# Designing a nanobody against a GntR family regulator

The target is a GntR family transcriptional regulator from Actinomycetes.

Target sequence: MDPGTRRIGSTSFGRLLGSWRPPDDRGLATALTDRVRLLVLDGRLPIGTRIPAERELAGTLDVSRTTVATAYEALRAD

Starting nanobody, numbered sequentially along the chain: QVQLQESGGGLVQAGGSLRLSCAASGYTISGYSMGWYRQAPGKEREFVAAISSRGDTEYADSVKGRFTISRDNAKNTVYLQMNSLKPEDTAVYYCAALRGLSPDDLYWGQGTQVTVSS

This is the structural model for those sequences.
């Protein structure tokens, strides 16, 4: 076990994301992706942190699983 | 290959202004979050500013109100407008690009020196 490896729970991640939704609720997956990237860049989400399962986060954020899945796919850049 | 090239650094008197540029090649920045970092001698690299692909920004407390990050996707370039410069802003400034959450998804430029004299 690597004590430096970090995980964040769904409720904590939701709080960290804060007010991430665009005002018109369009482009939710892009908005979520962008918000996560900002948190990484400014150090609030350490790079390499394991984020919650798609189903769990979708429930916490009250968005579709497809929205979260699309965001997670963009964040896995391959 | 992704490459980031900073420019616009130099020597400036306290209270002055500089505009840094970061030109990207090997990819299109429109889908990336971009950031500026700096490293002063004997100190760790620290966050300065970031901008998302949609234009949302974040700033370190030490530069809020003085620095402005912006992007020009048509020119594939990110800027840092630095106003009211102070000697403590003296550092090498690095541009960074983030695609994903892995350390391998973070790309760095070579840096540009900013020196603020009193």
């Amino acid at each position: 076990m690597d004590p430096g490896t970090r995980r964040i729970g769904s409720t904590s991640f939701g709080r960290l994301l804060g007010s991430w939704r665009p005002p018109d609720d369009r482009g939710l997956a892009t908005a979520l992706t962008d918000r996560v990237r900002l948190l990484v860049l400014d150090g609030r989400l350490p790079i390499g942190t394991r984020i919650p399962a798609e189903r769990e986060l979708a429930g916490t954020l009250d968005v579709s699983r497809t929205t979260v899945a699309t965001a997670y796919e963009a964040l896995r850049a391959d | 290959q992704v490459q980031l090239q900073e420019s616009g650094g130099g020597l400036v008197q306290a209270g002055g202004s500089l505009r840094l540029s970061c030109a990207a090649s090997g990819y299109t920045i429109s889908g990336y979050s971009m950031g500026w970092y700096r490293q002063a001698p004997g100190k760790e690299r620290e966050f300065v500013a970031a901008i998302s692909s949609r234009g949302d920004t974040e700033y370190a407390d030490s530069v809020k109100g003085r620095f402005t990050i912006s992007r020009d996707n048509a020119k594939n370039t990110v800027y840092l407008q630095m106003n009211s410069l102070k000697p403590e802003d003296t550092a090498v400034y690095y541009c960074a690009a983030l695609r994903g959450l892995s350390p391998d998804d973070l790309y760095w430029g070579q840096g540009t020196q900013v020196t603020v004299s009193s």

All structures and binding outcomes here are computer predictions, not laboratory measurements.

## Round 1: G100D

Q: Gly100, in the binder's CDR3, only grazes target Leu75 and Ala77. What happens when G100D gives it an acidic side chain?

A: The mutation is predicted to weaken binding sharply, and the variant cannot be placed reliably on the target. The loop may need glycine's small size or its unusual backbone freedom. The starting design remains the template, the best design so far.

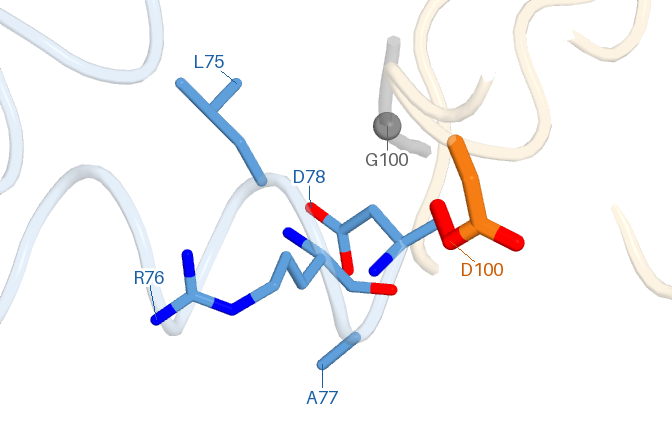
G100D near target Leu75, Arg76 and Ala77, with the old residue in gray, the new one in orange and the target in blue. In every panel, a dashed line is a polar contact in that particular model; a bond that most other predictions lack is treated as absent in the text.

## Round 2: S33R

Q: CDR1's Ser33 rests against target Arg37. How does S33R fare?

A: This variant is expected to be a much weaker binder, with no dependable binding geometry. Arginine probably crowds the site while bringing a positive charge close to the target's own.

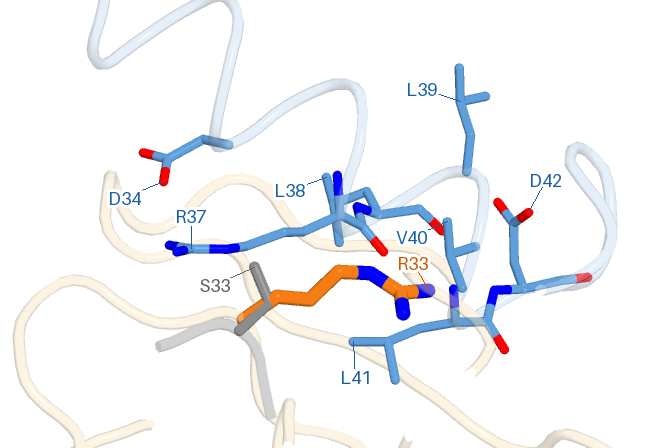
S33R, overlaid on the template's pose, near target Asp34, Arg37 and Leu41.

## Round 3: R54N

Q: Arg54 in CDR2 lies against target Thr30, Ala31 and Asp34, and its backbone hydrogen-bonds to that aspartate. What does the shorter, neutral side chain of R54N do?

A: It is predicted to weaken binding. The new contacts are uncertain, though asparagine may give up packing on the target helix without supplying anything in its place.

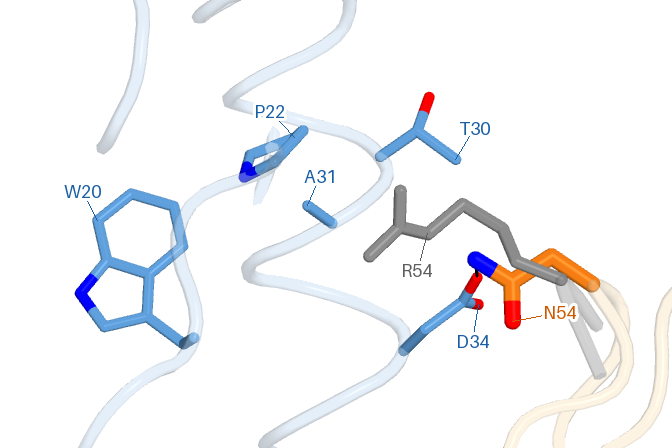
R54N beside target Thr30, Ala31 and Asp34.

## Round 4: G35W

Q: Gly35 in CDR1 makes only glancing contact with target Leu41. What follows when G35W offers that leucine a large aromatic ring?

A: Predicted binding weakens greatly, and no trustworthy complex emerges. Binder Tyr37, Phe47, Ala50 and Leu98 already surround the leucine, so there is probably no room for tryptophan.

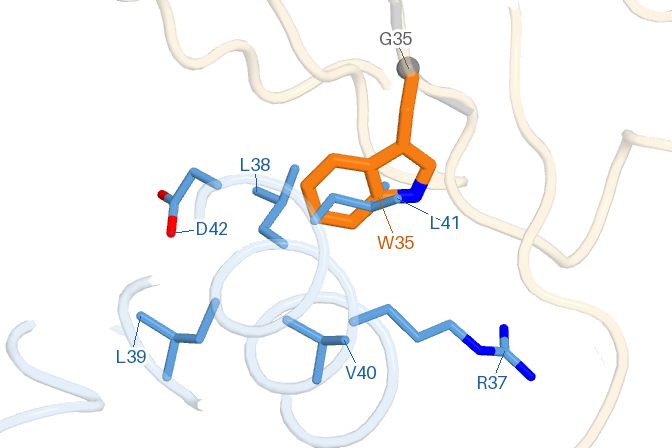
G35W, superimposed on the template's pose, near target Leu38 and Leu41.

## Round 5: L101P

Q: Leu101 in CDR3 nestles against target Ile51 and Leu75 and forms backbone-to-backbone hydrogen bonds with target Gly48 and Leu75. What is the effect of L101P?

A: A far weaker binder is expected, and its position on the target is unresolved. Proline lacks a backbone NH and cannot reach as far as leucine, so both hydrogen bonding and hydrophobic packing may suffer.

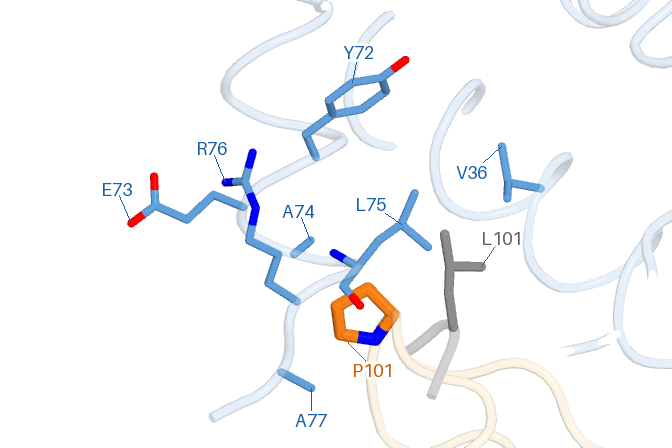
L101P, laid onto the template's pose, near target Val36 and Leu75.

## Round 6: R54K

Q: R54K keeps the positive charge where binder Arg54 meets target Thr30, Ala31 and Asp34. How does lysine compare?

A: Lysine is predicted to weaken binding, and its contacts cannot be assigned with confidence. Positive charge alone apparently does not reproduce arginine's fit here.

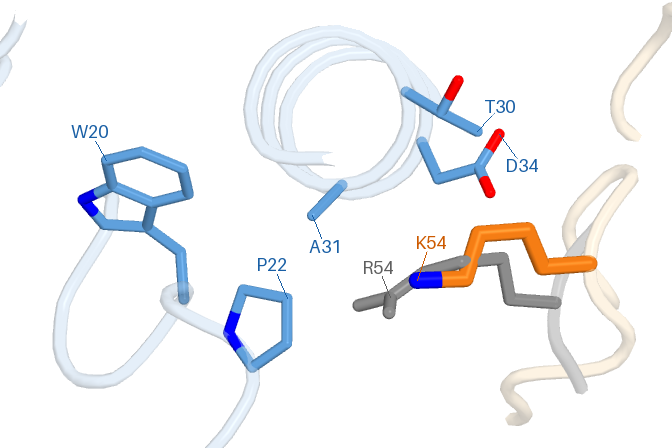
R54K beside target Thr30, Ala31 and Asp34.

## Round 7: Y32F

Q: Tyr32 in CDR1 just brushes target Arg37. What comes of removing its hydroxyl with Y32F?

A: The mutation is predicted to strengthen binding, and Y32F joins the template. Phenylalanine touches the arginine just as lightly, so the contacts do not explain the gain.

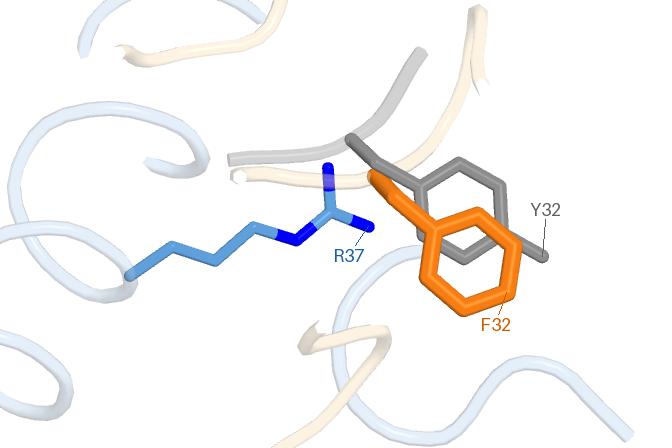
Y32F next to target Arg37.

## Round 8: S53H

Q: Ser53 in CDR2 hydrogen-bonds to target Asp34. S53H substitutes a ring that can also form hydrogen bonds. How does the design respond?

A: It is expected to be a much weaker binder, with no well-defined placement. A short hydroxyl side chain probably suits the spacing to the aspartate better than a bulky ring does.

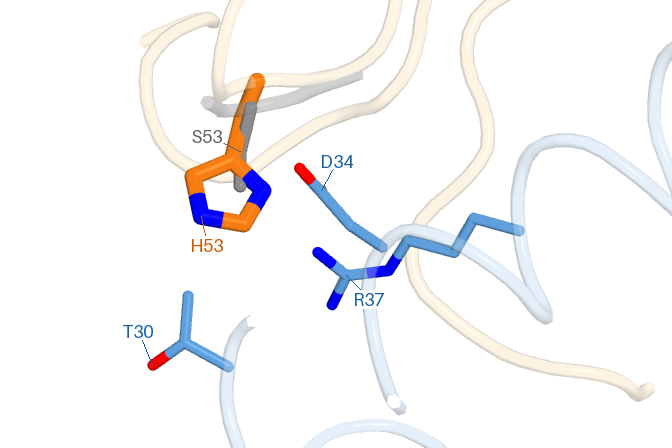
S53H among target Thr30, Asp34 and Arg37.

## Round 9: T28S

Q: Thr28 in CDR1 has no consistent contact with the target. What does T28S, which removes a methyl group, do?

A: The variant is expected to be a stronger binder, so T28S is carried forward with Y32F. Ser28 likewise has no lasting partner, but binder Leu101 now also rests on target Val36. An indirect shift in the loops is possible, though nothing at the mutated position accounts for the result.

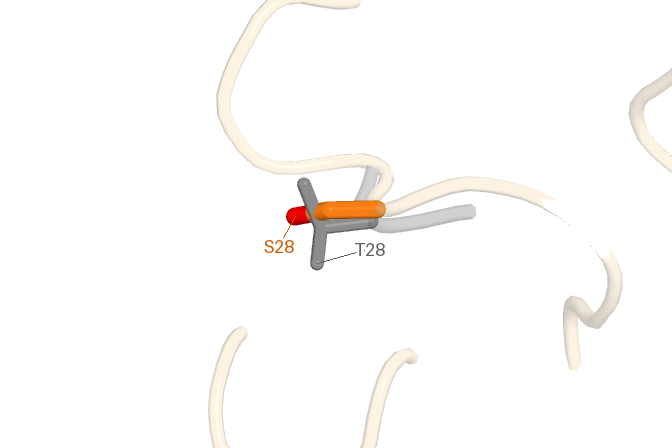
T28S, with no target residue close enough to be drawn.

## Round 10: S33G

Q: Binder Ser33 leans on target Arg37. What if S33G removes its side chain altogether?

A: This is predicted to strengthen binding, and the template becomes T28S+Y32F+S33G. Gly33 only skims target Arg37 and Leu41. Given the arginine result in round 2, a plausible reading is that leaving space here lets the target helix settle against the nanobody.

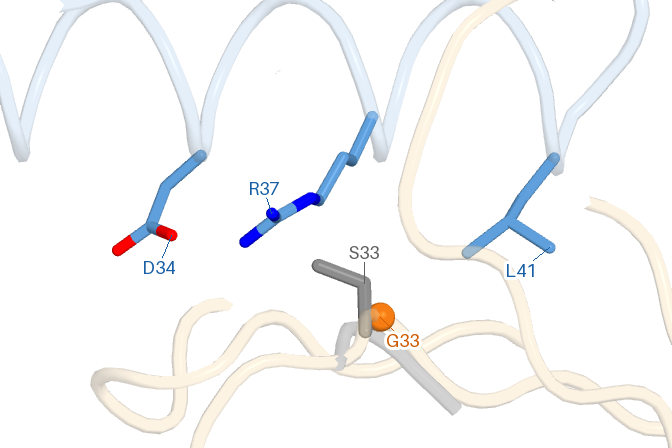
S33G near target Asp34, Arg37 and Leu41.

## Round 11: R54S

Q: In the current template, binder Arg54 contacts target Thr30 and Ala31 and forms a salt bridge with target Asp34. Where does R54S lead?

A: Predicted binding is about the same, and the template keeps arginine. Ser54 hydrogen-bonds to the aspartate through both backbone and side chain, while binder Ser53 loses its bond to it. The new bonds may offset the losses in a way that asparagine and lysine cannot, although those were tried on an earlier template.

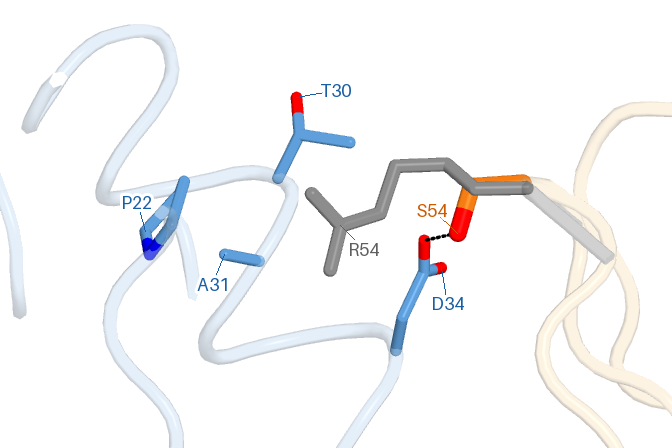
R54S beside target Thr30, Ala31 and Asp34.

## Round 12: G33Q

Q: Binder Gly33 sits just within reach of target Arg37 and Leu41. What does G33Q, with its long, neutral, polar side chain, bring?

A: The mutation is predicted to weaken binding severely, leaving the arrangement of the complex in doubt. Glutamine and arginine both fare badly here while glycine improves on serine, which points to size more than charge.

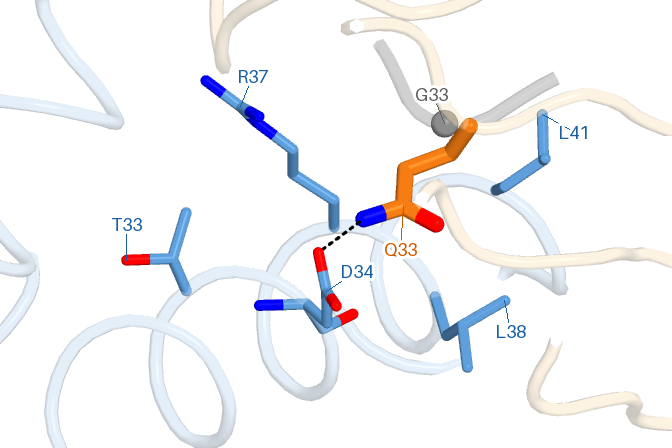
G33Q near target Asp34, Arg37 and Leu41.

## Round 13: L98I

Q: Leu98 in CDR3 presses against target Arg37, Val40 and Leu41. How does its isomer perform in L98I?

A: A much weaker binder is expected. Ile98 touches the same target residues, so the contacts alone do not explain the drop. Isoleucine branches closer to the backbone, which might strain the loop or make the packing less snug.

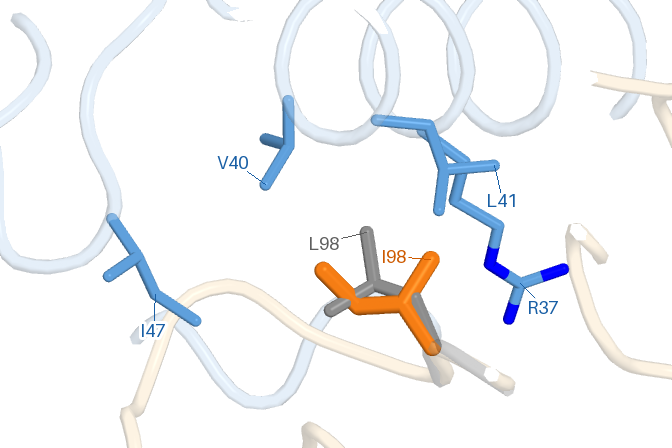
L98I with target Arg37, Val40, Leu41 and Ile47.

## Round 14: R99K

Q: Arg99 in CDR3 hydrogen-bonds through its backbone to target Arg37 and lies against the like-charged target Arg76. What does R99K change?

A: Binding is predicted to stay essentially level, and the mutation is not kept. Lys99 retains the backbone bond but no longer sits against target Arg76. Lost packing and eased repulsion may cancel, or the backbone bond may be what matters most.

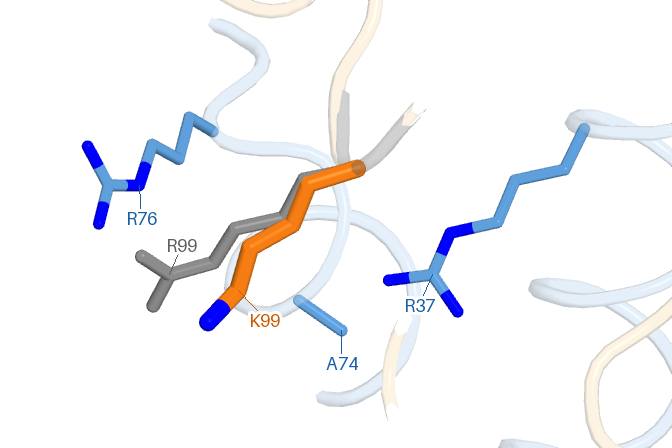
R99K near target Arg37, Ala74 and Arg76.

## Round 15: E58M

Q: Glu58 in CDR2 forms salt bridges with target Arg35 and Arg44, touches target Leu38 and lies near the negatively charged target Asp42. What happens when E58M removes its charge?

A: Little changes in predicted binding, so glutamate stays. Met58 keeps only the contact with the leucine. The salt bridges may add little once the nearby repulsion and the cost of shedding water are counted.

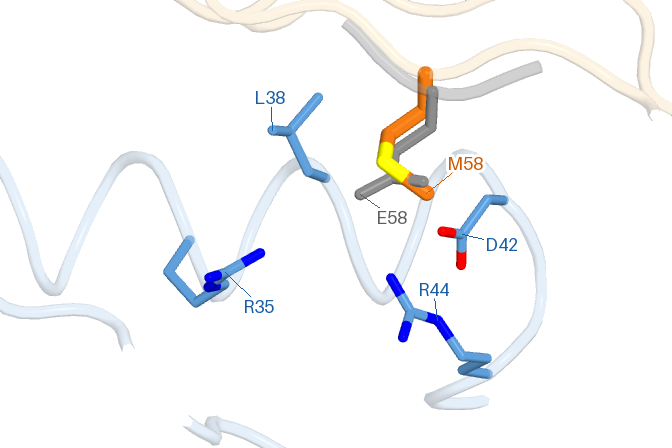
E58M among target Arg35, Leu38, Asp42 and Arg44.

## Round 16: L101H

Q: Binder Leu101 bonds to the backbone of target Gly48 and Leu75, with its side chain against target Ile51 and Leu75. Unlike proline, the histidine of L101H keeps a backbone NH. What is the result?

A: Histidine is predicted to weaken binding drastically, and no reliable binding mode appears. Together with the proline result, this suggests that the hydrophobic patch needs leucine's shape and nonpolar character, and that an available NH is not enough.

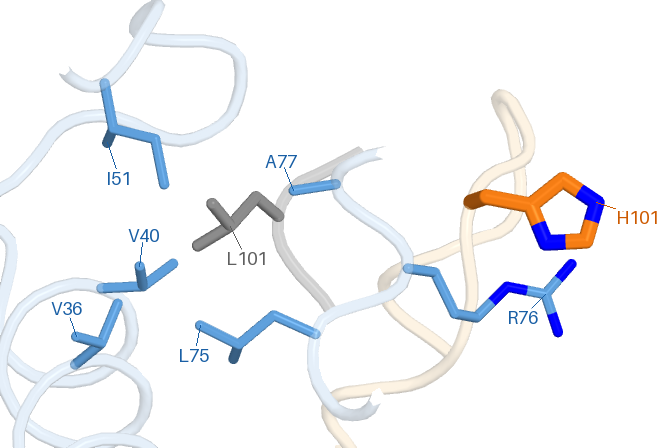
L101H, overlaid on the template's pose, near target Val36, Ile51 and Leu75.

## Round 17: S52R

Q: Ser52 in CDR2 is tucked against target Asp34 and Leu38. What does S52R do by placing a positive charge near that aspartate?

A: The variant is expected to be a far weaker binder, and its contacts remain unclear. Arginine's bulk probably outweighs any attraction in this confined spot. The template keeps serine.

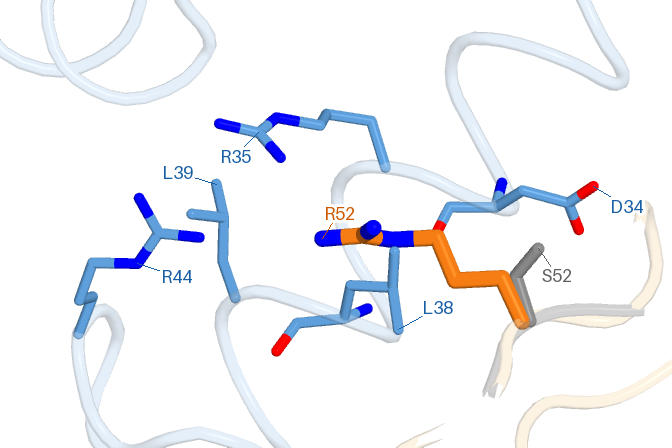
S52R, superimposed on the template's pose, near target Asp34, Arg35 and Leu38.

## The final design and what the target wants

The best design is T28S+Y32F+S33G, which is expected to be a much stronger binder than the starting nanobody and has a confidently modelled interface.

Final sequence: QVQLQESGGGLVQAGGSLRLSCAASGYSISGFGMGWYRQAPGKEREFVAAISSRGDTEYADSVKGRFTISRDNAKNTVYLQMNSLKPEDTAVYYCAALRGLSPDDLYWGQGTQVTVSS

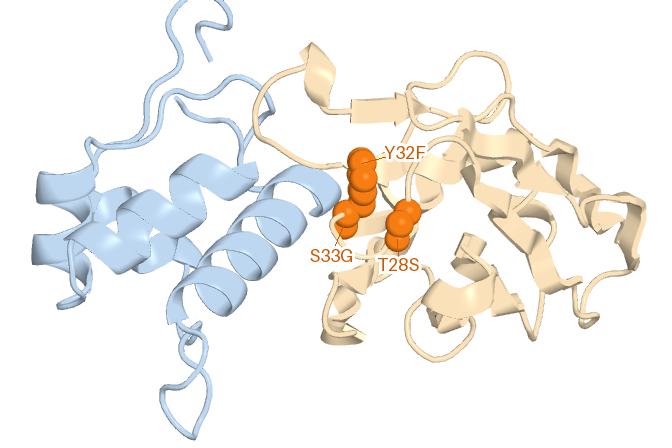
The whole final complex, with the target in pale blue, the binder in pale orange and the mutated positions as orange spheres.

The predictions favor a binder that fits closely around the target helix bearing Asp34, Arg37, Leu38 and Leu41. Binder Tyr37, Phe47, Ala50 and Leu98 give target Leu41 a hydrophobic cradle, and the tyrosine also hydrogen-bonds to its backbone. The backbones of binder Gly31 and Arg99 hold target Arg37. In CDR3, Leu101 combines backbone hydrogen bonds with packing against target Ile51 and Leu75, Leu106 covers target Ile47, and Asp105 pairs with target Arg76. Leucine is preferred over the alternatives tried at binder positions 98 and 101.

Close to the helix, small binder residues are favored: glycine at 33 and 35, and serine at 52 and 53 beside target Asp34. Glycine is also preferred at 100. Binder position 54 engages the same aspartate about equally well with arginine or serine, while 58 tolerates methionine and 99 tolerates lysine. Binder Ser28 and Phe32 improve predicted binding for reasons their own contacts do not reveal.

The predictions argue against adding bulk at the small positions, even when charge or hydrophobicity looks complementary, against asparagine or lysine at binder position 54, and against reshaping binder Leu98 or Leu101.